# Fitting a nanobody to a lipocalin-like protein

How can a binder cover an exposed methionine and nearby prolines while also satisfying the charges and backbone groups around them? That is the problem posed by this site on a lipocalin-like domain-containing protein from Bacteroidales.

The target sequence is: MKKIGVLLSAVLLLSLHTTLYSSDLTKSVQGTWTAKVADAPYGYQDYQVTIKQVEDKCVADITGSQLNVKNQELKEADGKLTTTVYAGENVKVVIWKEKNKVKGTADTSMGKLPIEFTRKKESKQ

The starting nanobody is: EVQVVESGGGLVQPGGSLRLSCAASGFTFSMENLNIGWYRQAPGNQHERVAIIKRSGSTEYPDSVKGRFTISRDNAKNTGYLQMNSLKSEDTAVYYCATATLRTEDLYRYYWGQGTQVTVSS

This is the structural model for those sequences.
């Protein structure tokens, strides 16, 4: 009797947690991007970023001259994707969508830097 | 154009001291409006922040250097300093000074020097 009610409550709580995961933002940012941090130091300005879904996680592969990270988890919070990347210090990266553009910031100890994302075009050049 | 030049590196025995200088020029605004940081890179590693002094005067250090390194600034001379005491072999690296200027509300632009070598021989 009481054990049945406790079991149902636990199942309901698990269902609520899984329904809080948003796939709309994650789907809209998937793909390969050129990320430019024009105001960063030399060697930290230009990246290729591939955002993909792996099972229940949104992850990014990040490639630059001073940084090469695979399967970096991006967590969704408050309509934005967030992660922390080590680049000489822990740098908080926030990514969001405005209209049809993807924007971001990198929070460093010396200041916040803007990140400009451009979807990578297929090139035959 | 803004330029940042580090100096004061050299060879020192463990337990010794060095003072690094960071000379900044080419600004159209006062040095008091800059955040100044010191970073280091040993071969095969990423850059590591070892000190920061903000425009406010507040400072931060990682545990690896806290109590041994002291950052300071002399705005009249457009110069930042890093006093390094009780040096260890693990402190061997190229040391870079960075300055960050406020561009807009809370967005910044960095300027880096070319670095100065510090070698702590064991």
């Amino acid at each position: 009797m009481k054990k049945i009610g406790v079991l149902l409550s636990a199942v309901l709580l698990l269902s609520l947690h899984t329904t809080l995961y948003s796939s709309d933002l994650t789907k809209s940012v998937q793909g390969t991007w050129t990320a430019k941090v024009a105001d960063a130091p030399y060697g930290y300005q230009d990246y290729q970023v591939t955002i993909k879904q792996v099972e229940d996680k949104c992850v990014a592969d990040i490639t630059g001259s001073q940084l090469n990270v695979k399967n970096q988890e991006l967590k969704e919070a408050d309509g934005k994707l967030t992660t922390t990347v080590y680049a000489g210090e822990n740098v908080k990266v926030v990514i969001w969508k405005e209209k049809n553009k993807v924007k971001g910031t990198a929070d460093t100890s010396m200041g916040k830097l803007p990140i400009e994302f451009t979807r990578k075009k297929e090139s035959k050049q | 154009e803004v330029q940042v030049v580090e100096s004061g590196g050299g060879l020192v025995q463990p337990g010794g001291s060095l003072r690094l200088s960071c000379a900044a020029s080419g600004f159209t605004f006062s040095m008091e409006n800059l955040n100044i940081g010191w970073y280091r890179q040993a071969p095969g590693n990423q850059h590591e922040r070892v000190a920061i002094i903000k425009r406010s005067g507040s400072t931060e250090y990682p545990d690896s250097v806290k109590g041994r390194f002291t950052i300071s600034r002399d705005n009249a001379k457009n110069t930042g300093y890093l006093q390094m005491n009780s040096l260890k072999s693990e402190d061997t690296a190229v040391y870079y000074c960075a300055t960050a200027t406020l561009r807009t509300e809370d967005l910044y632009r960095y300027y880096w020097g070319q670095g100065t070598q510090v070698t702590v021989s064991s």

All structures and outcomes here reflect a computed view of the interface, not laboratory measurements. Numbering is sequential along each chain rather than by an antibody scheme. Each mutant is built on and compared with the reference, the best design so far. Substitutions are always in the binder.

## CDR3 along the target's edge

How does affinity change with tryptophan in place of Tyr108, a CDR3 residue that rests on target Gly111 and shares a backbone hydrogen bond with target Lys112?

Predicted affinity falls, and the starting design remains the reference. No reliable bound arrangement emerges, so the contacts cannot explain why the larger ring fares worse here.

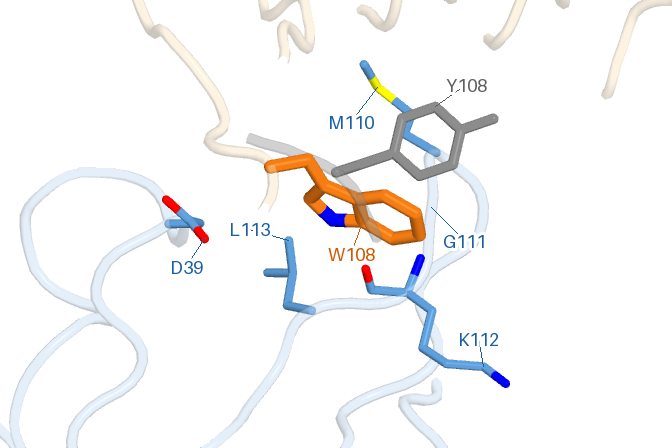
Tryptophan (orange) in place of Tyr108 (gray) is overlaid on the reference pose by target Gly111 and Lys112 (blue). Each close-up shows one of several predicted models, with close polar atoms joined by dashes; the text counts only contacts that most of the models share.

Does the fit improve with tyrosine in place of Glu60 in CDR2 and lysine in place of Tyr110 in CDR3? Glu60 grazes target Ser109. Tyr110 lies against target Pro41, Met110 and Leu113, and hydrogen-bonds to target Thr108 and the Asp39 backbone.

No, predicted binding is far worse, with no dependable pose. A charge among those nonpolar side chains may be costly, though either substitution could be responsible.

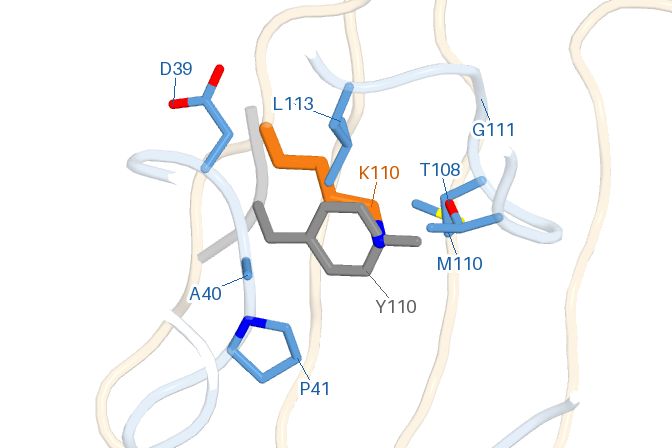
Lysine in place of Tyr110 appears with target Pro41, Met110 and Leu113.

Is the binder weaker with isoleucine in place of Ala98, glutamate in place of Leu107 and valine in place of Tyr108? These CDR3 residues touch, respectively, target Met110, target Lys112 and Pro114, and target Gly111 and Lys112.

It is predicted to be about equivalent, and the reference stays. Ile98 only brushes target Met110, Glu107 keeps target Pro114, and Val108 retains tyrosine's contacts while adding target Met110. The backbone bond at 108 apparently needs no aromatic ring.

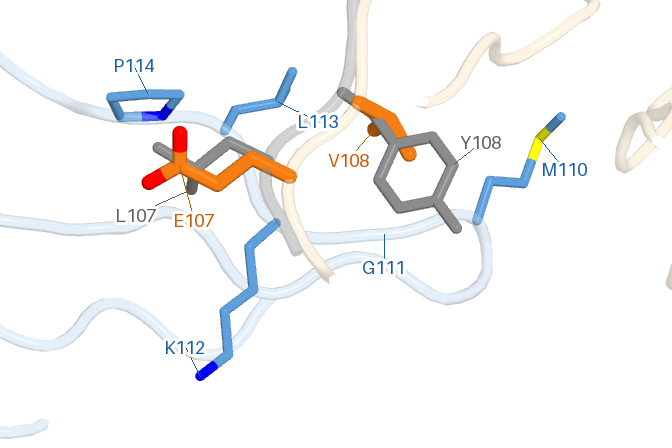
Valine in place of Tyr108 and glutamate in place of Leu107 are shown along target Met110 to Pro114.

## The salt bridges and the nonpolar patch

Does the complex tighten or loosen with threonine in place of Lys54, tryptophan in place of Asp106 and histidine in place of Arg109? Lys54 in CDR2 skims target Ser109, while Asp106 and Arg109 in CDR3 form salt bridges with target Lys112 and Asp39, respectively.

The modelled complex loosens greatly and has no clear geometry. Removing charge partners on both sides of the site is a plausible cause.

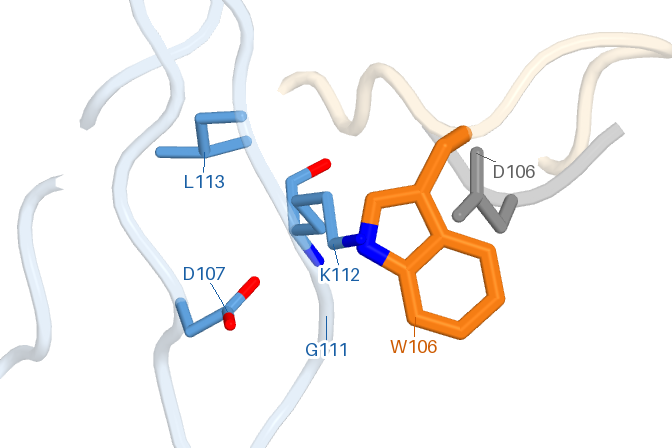
Tryptophan in place of Asp106 is overlaid on the reference pose near target Asp107 and Lys112.

What happens to affinity with tryptophan in place of Thr99 and histidine in place of both Arg103 and Tyr110? In CDR3, Thr99 grazes target Met110, Arg103 pairs with target Asp39, and Tyr110 covers target Pro41, Met110 and Leu113.

Predicted affinity drops sharply, and the binder cannot be placed reliably. Added bulk, a lost charge pair and a more polar ring could all contribute.

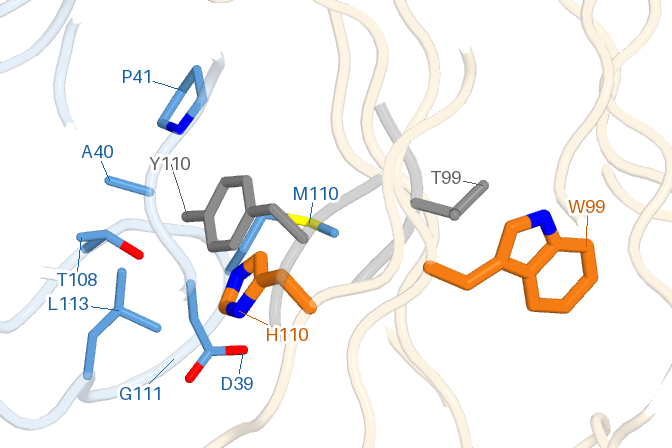
Histidine in place of Tyr110 and tryptophan in place of Thr99 appear with target Asp39, Pro41 and Met110.

Is complementarity better with valine in place of Thr99, at the fringe of target Met110, and proline in place of Tyr110, on the nonpolar patch?

No, predicted binding is essentially unchanged, so neither is kept. Binder Pro110 meets target Asp39 and Leu113, and framework His47 reaches target Pro41. Binder Arg103 and Arg109 lose packing against target Asp39, as does Leu107 against target Pro114. Gains and losses may cancel.

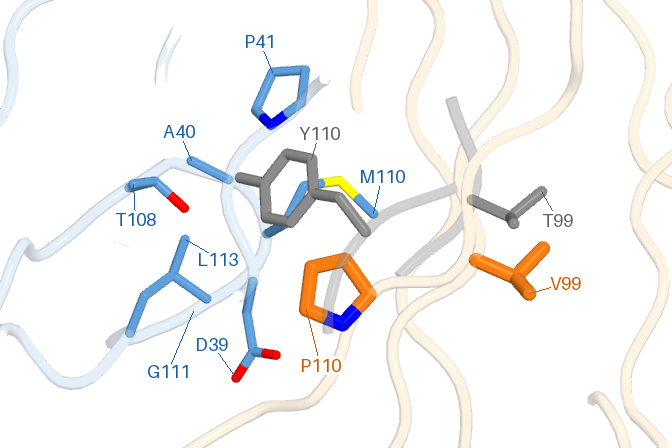
Proline in place of Tyr110 and valine in place of Thr99 are drawn with target Asp39, Met110 and Leu113.

Might binding weaken with leucine in place of Asn35, glutamine in place of Asp106 and histidine in place of Arg109? Asn35 in CDR1 touches target Met110 and hydrogen-bonds to its backbone, and the others bridge to target Lys112 and Asp39.

Yes, the prediction is a much weaker binder with no settled pose. Leucine's side chain cannot hydrogen-bond and the other replacements are largely uncharged, so lost polar pairing is a likely reason.

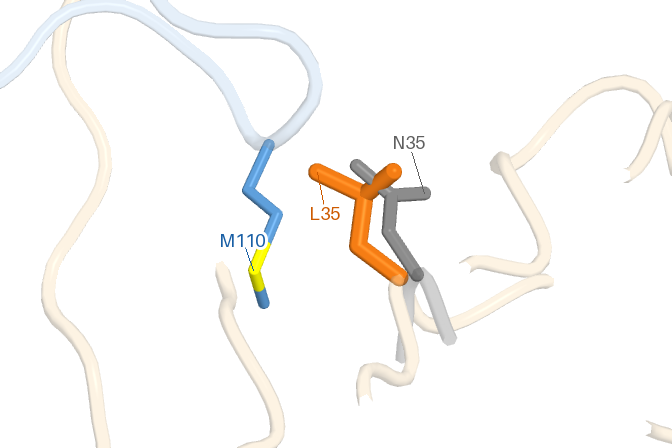
Leucine in place of Asn35 is shown beside target Met110.

Does leucine in place of Tyr110 tighten or loosen the complex? The tyrosine covers target Pro41, Met110 and Leu113 and hydrogen-bonds to target Thr108 and Asp39.

It tightens the modelled complex, and this mutant becomes the reference. Leu110 keeps target Met110 and Leu113 and a backbone hydrogen bond to target Asp39, while binder His47 takes over target Pro41. Target Asp39 loses its packing with binder Arg103 and its salt bridge to Arg109. A compact nonpolar side chain seems to suit the patch well enough to outweigh these losses and the missing bond to target Thr108.

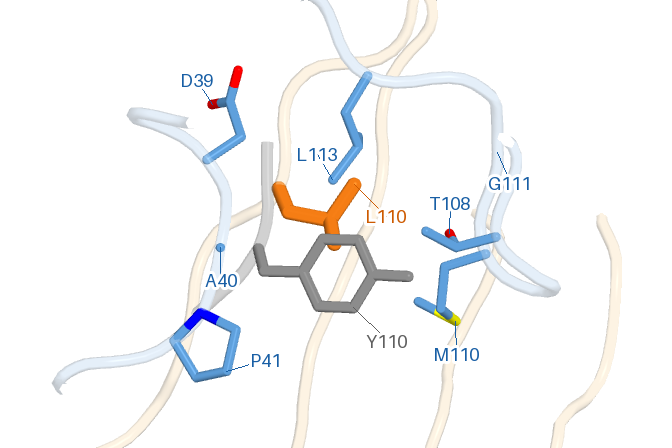
Leucine in place of Tyr110 appears with target Asp39, Pro41, Met110 and Leu113.

## CDR3 from target Asp39 to Pro114

How does affinity respond to asparagine in place of Leu107, aspartate in place of Tyr108 and leucine in place of Arg109? Leu107 leans on target Lys112, Tyr108 meets target Gly111 and Lys112, and Arg109 now only grazes target Asp39.

Computed affinity is far lower, with no trustworthy pose. Short polar side chains may pack poorly along this target strand, but no single substitution can be blamed.

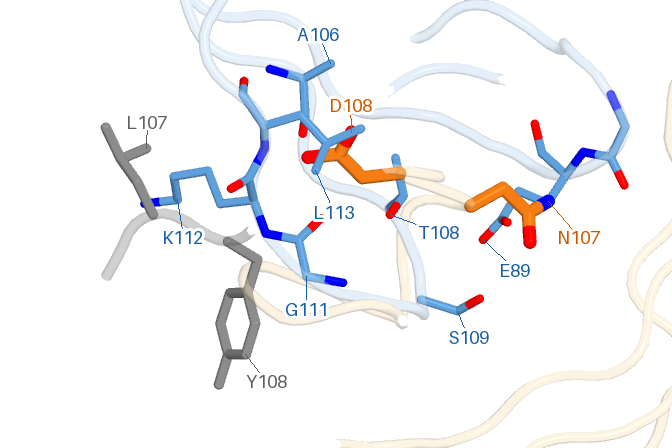
Aspartate in place of Tyr108 and asparagine in place of Leu107 are overlaid on the reference pose, with target Glu89, Gly111 and Lys112.

Does the fit improve with proline in place of Ala98, which lightly touches target Met110, and tryptophan in place of Arg103, which pairs with target Asp39?

Yes, predicted binding improves, and both enter the reference. Pro98 presses on target Met110, Trp103 lies on target Pro114, and binder Arg109 regains the salt bridge to target Asp39. Binder Asn35 shifts its hydrogen bond from the target's Met110 backbone to that of Ser109, and binder Ile52 leaves Met110. The new nonpolar packing may explain the gain, though neither substitution is tested alone.

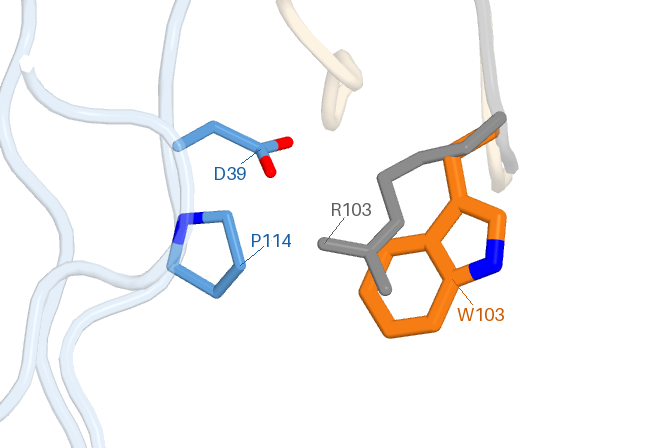
Tryptophan in place of Arg103 is shown with target Asp39 and Pro114.

Would the binder be weaker with leucine in place of Pro98, arginine in place of Tyr108 and isoleucine in place of Leu110? On the target, Pro98 touches Met110, Tyr108 touches Gly111 and Lys112, and Leu110 touches Asp39, Met110 and Leu113.

Yes, it is predicted to be far weaker. Leu98 meets target Pro41 instead of Met110, and Ile110 still covers the patch. Arg108 keeps tyrosine's neighbours but lacks the backbone bond to target Lys112, and binder Asp106 loses its salt bridge there. That disruption may outweigh the contacts binder Ile52 and Ala100 gain with target Met110.

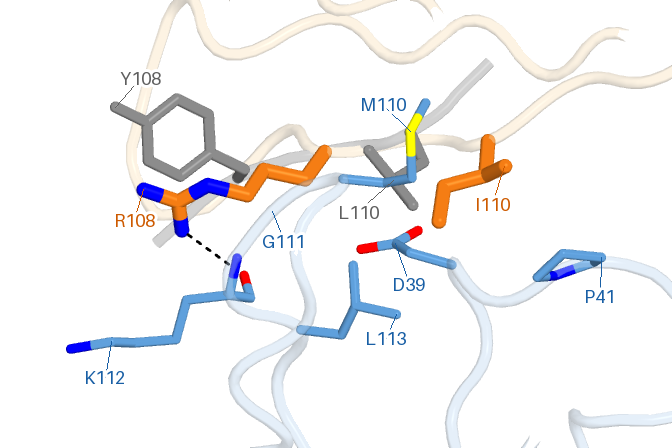
Arginine in place of Tyr108 and isoleucine in place of Leu110 appear with target Pro41, Met110 and Lys112.

Is the complex tighter or looser with asparagine in place of Trp103, phenylalanine in place of Tyr108 and lysine in place of Leu110? The outgoing residues rest on target Pro114, target Gly111 and the nonpolar patch, respectively.

The modelled complex is much looser and its arrangement uncertain. Lysine on the patch is again a suspect, though again it is not isolated.

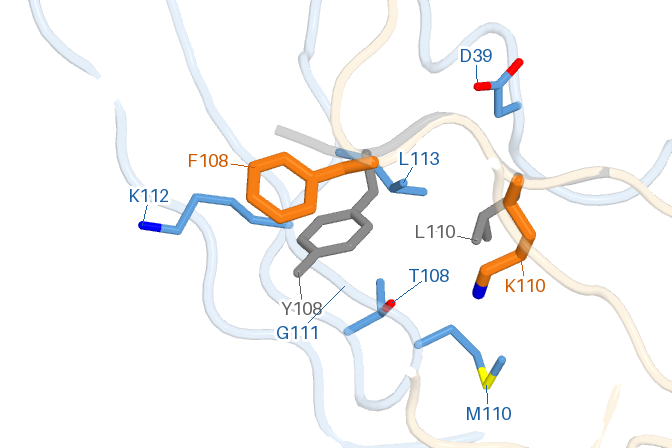
Phenylalanine in place of Tyr108 and lysine in place of Leu110 are overlaid on the reference pose by target Met110, Gly111 and Leu113.

## Around target Met110 and Gly111

How does affinity change with glycine in place of Ala100, a CDR3 residue just within reach of target Met110?

Predicted affinity falls. Gly100 still grazes the methionine, but binder Trp103 loses target Pro114, perhaps because glycine makes the loop more flexible.

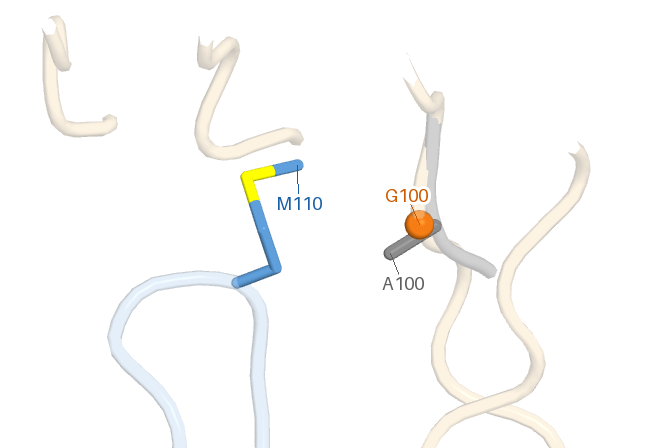
Glycine in place of Ala100 is drawn beside target Met110.

Does complementarity improve with methionine in place of Ala100, beside target Met110, and glutamine in place of Leu107, against target Lys112?

No, computed binding worsens greatly, leaving no convincing pose. Crowding at 100, poorer nonpolar packing at 107, or both may be responsible.

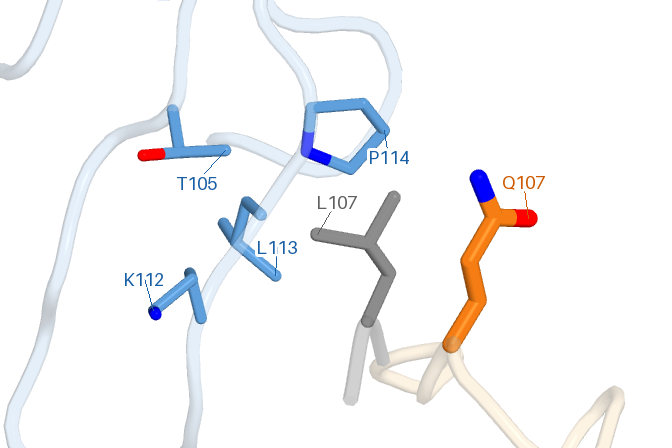
Glutamine in place of Leu107 is overlaid on the reference pose near target Lys112 and Pro114.

Is the binder weakened by aspartate alone in place of Tyr108, which covers target Gly111 and bonds to the target's Lys112 backbone?

Yes, it is expected to be much weaker, and its placement is unreliable. A short, charged side chain probably makes a poor cover for the target's glycine, and aspartate tends to disfavor strand-like pairing.

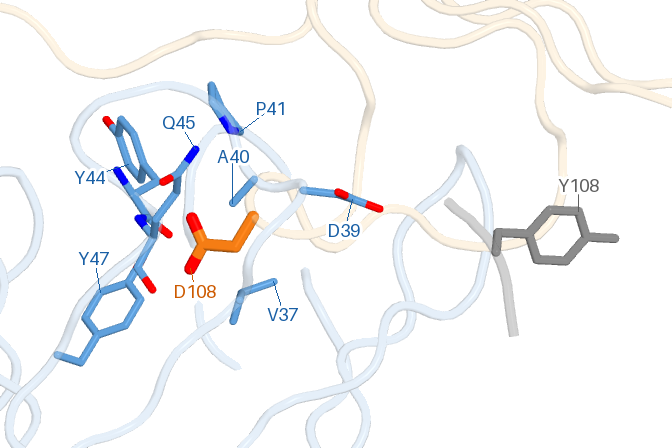
Aspartate in place of Tyr108 is overlaid on the reference pose, with target Asp39, Pro41 and Tyr44.

Does phenylalanine in place of Ala100, whose methyl group skims target Met110, tighten or loosen the complex?

It loosens the modelled complex severely, with no well-defined pose. Taken with the glycine result, this suggests a position that benefits from a methyl group but lacks room for a ring.

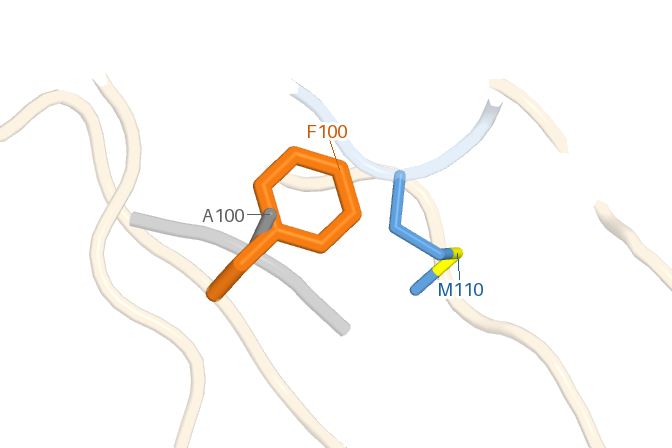
Phenylalanine in place of Ala100 appears next to target Met110.

What becomes of affinity with valine in place of Phe29, alanine in place of Pro98 and tryptophan in place of Tyr108? Phe29 in CDR1 has no lasting target contact, Pro98 touches target Met110, and Tyr108 meets target Gly111 and Lys112.

Predicted affinity rises, and this mutant becomes the reference. Trp108 keeps tyrosine's contacts, Ala98 grazes target Met110, and Val29 still has no steady partner. Framework Gln41 gains a hydrogen bond to target Gln66, and binder Ile52 and the Asn35 hydrogen bond return to target Met110. Binder Asn35 and Tyr39 lose bonds to target Ser109, and Trp103 leaves target Pro114. Since tryptophan alone does worse in the starting design, either its effect depends on context or the other substitutions compensate.

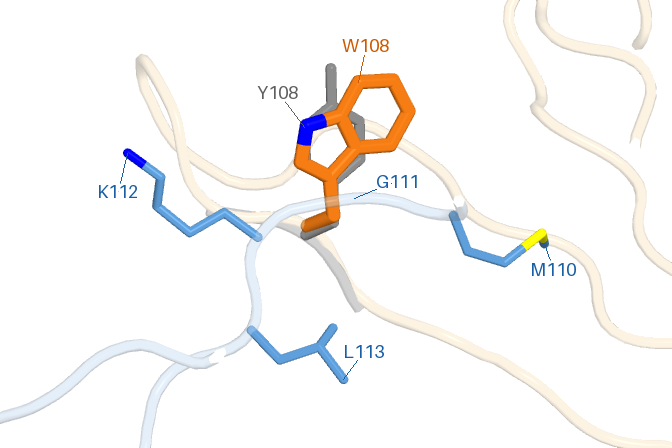
Tryptophan in place of Tyr108 is shown along target Met110 to Leu113.

Is the fit better with leucine in place of Ala100, serine in place of Arg109 and aspartate in place of Leu110? Ala100 now sits against target Met110, Arg109 pairs with target Asp39, and Leu110 covers target Met110 and Leu113.

No, predicted binding is far worse, with no credible pose. Crowding, a lost salt bridge and a new negative charge near target Asp39 are all plausible causes.

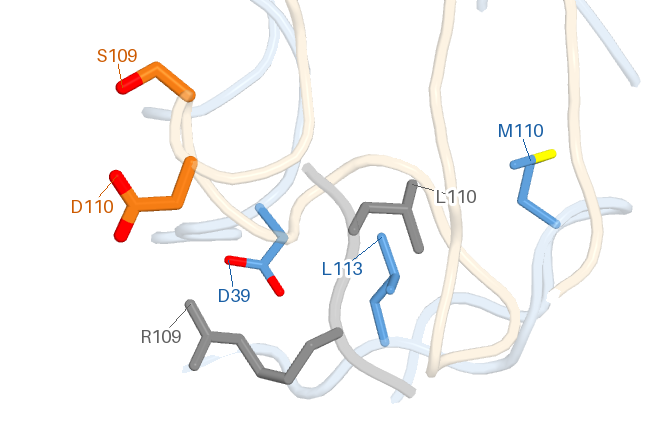
Aspartate in place of Leu110 and serine in place of Arg109 are overlaid on the reference pose by target Asp39, Met110 and Leu113.

## The whole interface

Which design is best overall? It carries Val29, Trp103, Trp108 and Leu110, with the original Ala98 restored. Its interface is modelled with confidence, and it is predicted to bind far better than the start.

Its sequence is: EVQVVESGGGLVQPGGSLRLSCAASGFTVSMENLNIGWYRQAPGNQHERVAIIKRSGSTEYPDSVKGRFTISRDNAKNTGYLQMNSLKSEDTAVYYCATATLWTEDLWRLYWGQGTQVTVSS

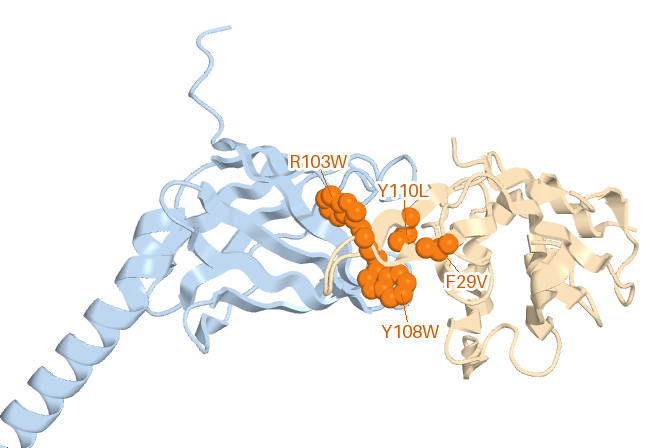
The final complex shows the target in pale blue and the binder in pale orange, with side chains that differ from the start as orange spheres.

What does this target want from a binder?

The predictions favor a close, uncharged surround for target Met110, supplied by binder Asn35, Tyr39, Ile52, Ala100 and Leu110. Single substitutions give the clearest guidance: leucine over tyrosine at 110, and alanine over glycine or phenylalanine at 100. They also weigh against aspartate at 108, where the better designs have a hydrophobic side chain over target Gly111 and a backbone bond to target Lys112.

Around this core, the favored design pairs binder Asp106 with target Lys112 and binder Arg109 with target Asp39, and rests Leu107 on target Lys112 and Pro114. The framework contributes too, with His47 against target Pro41 and Tyr44, and Arg49 bonding to target Gly88, Glu89 and Ser109.

The predictions discourage bulk at binder position 100 and charge at 108. They also discourage charge at 110 and the removal of Asp106 or Arg109, although that advice rests only on mutants with several substitutions.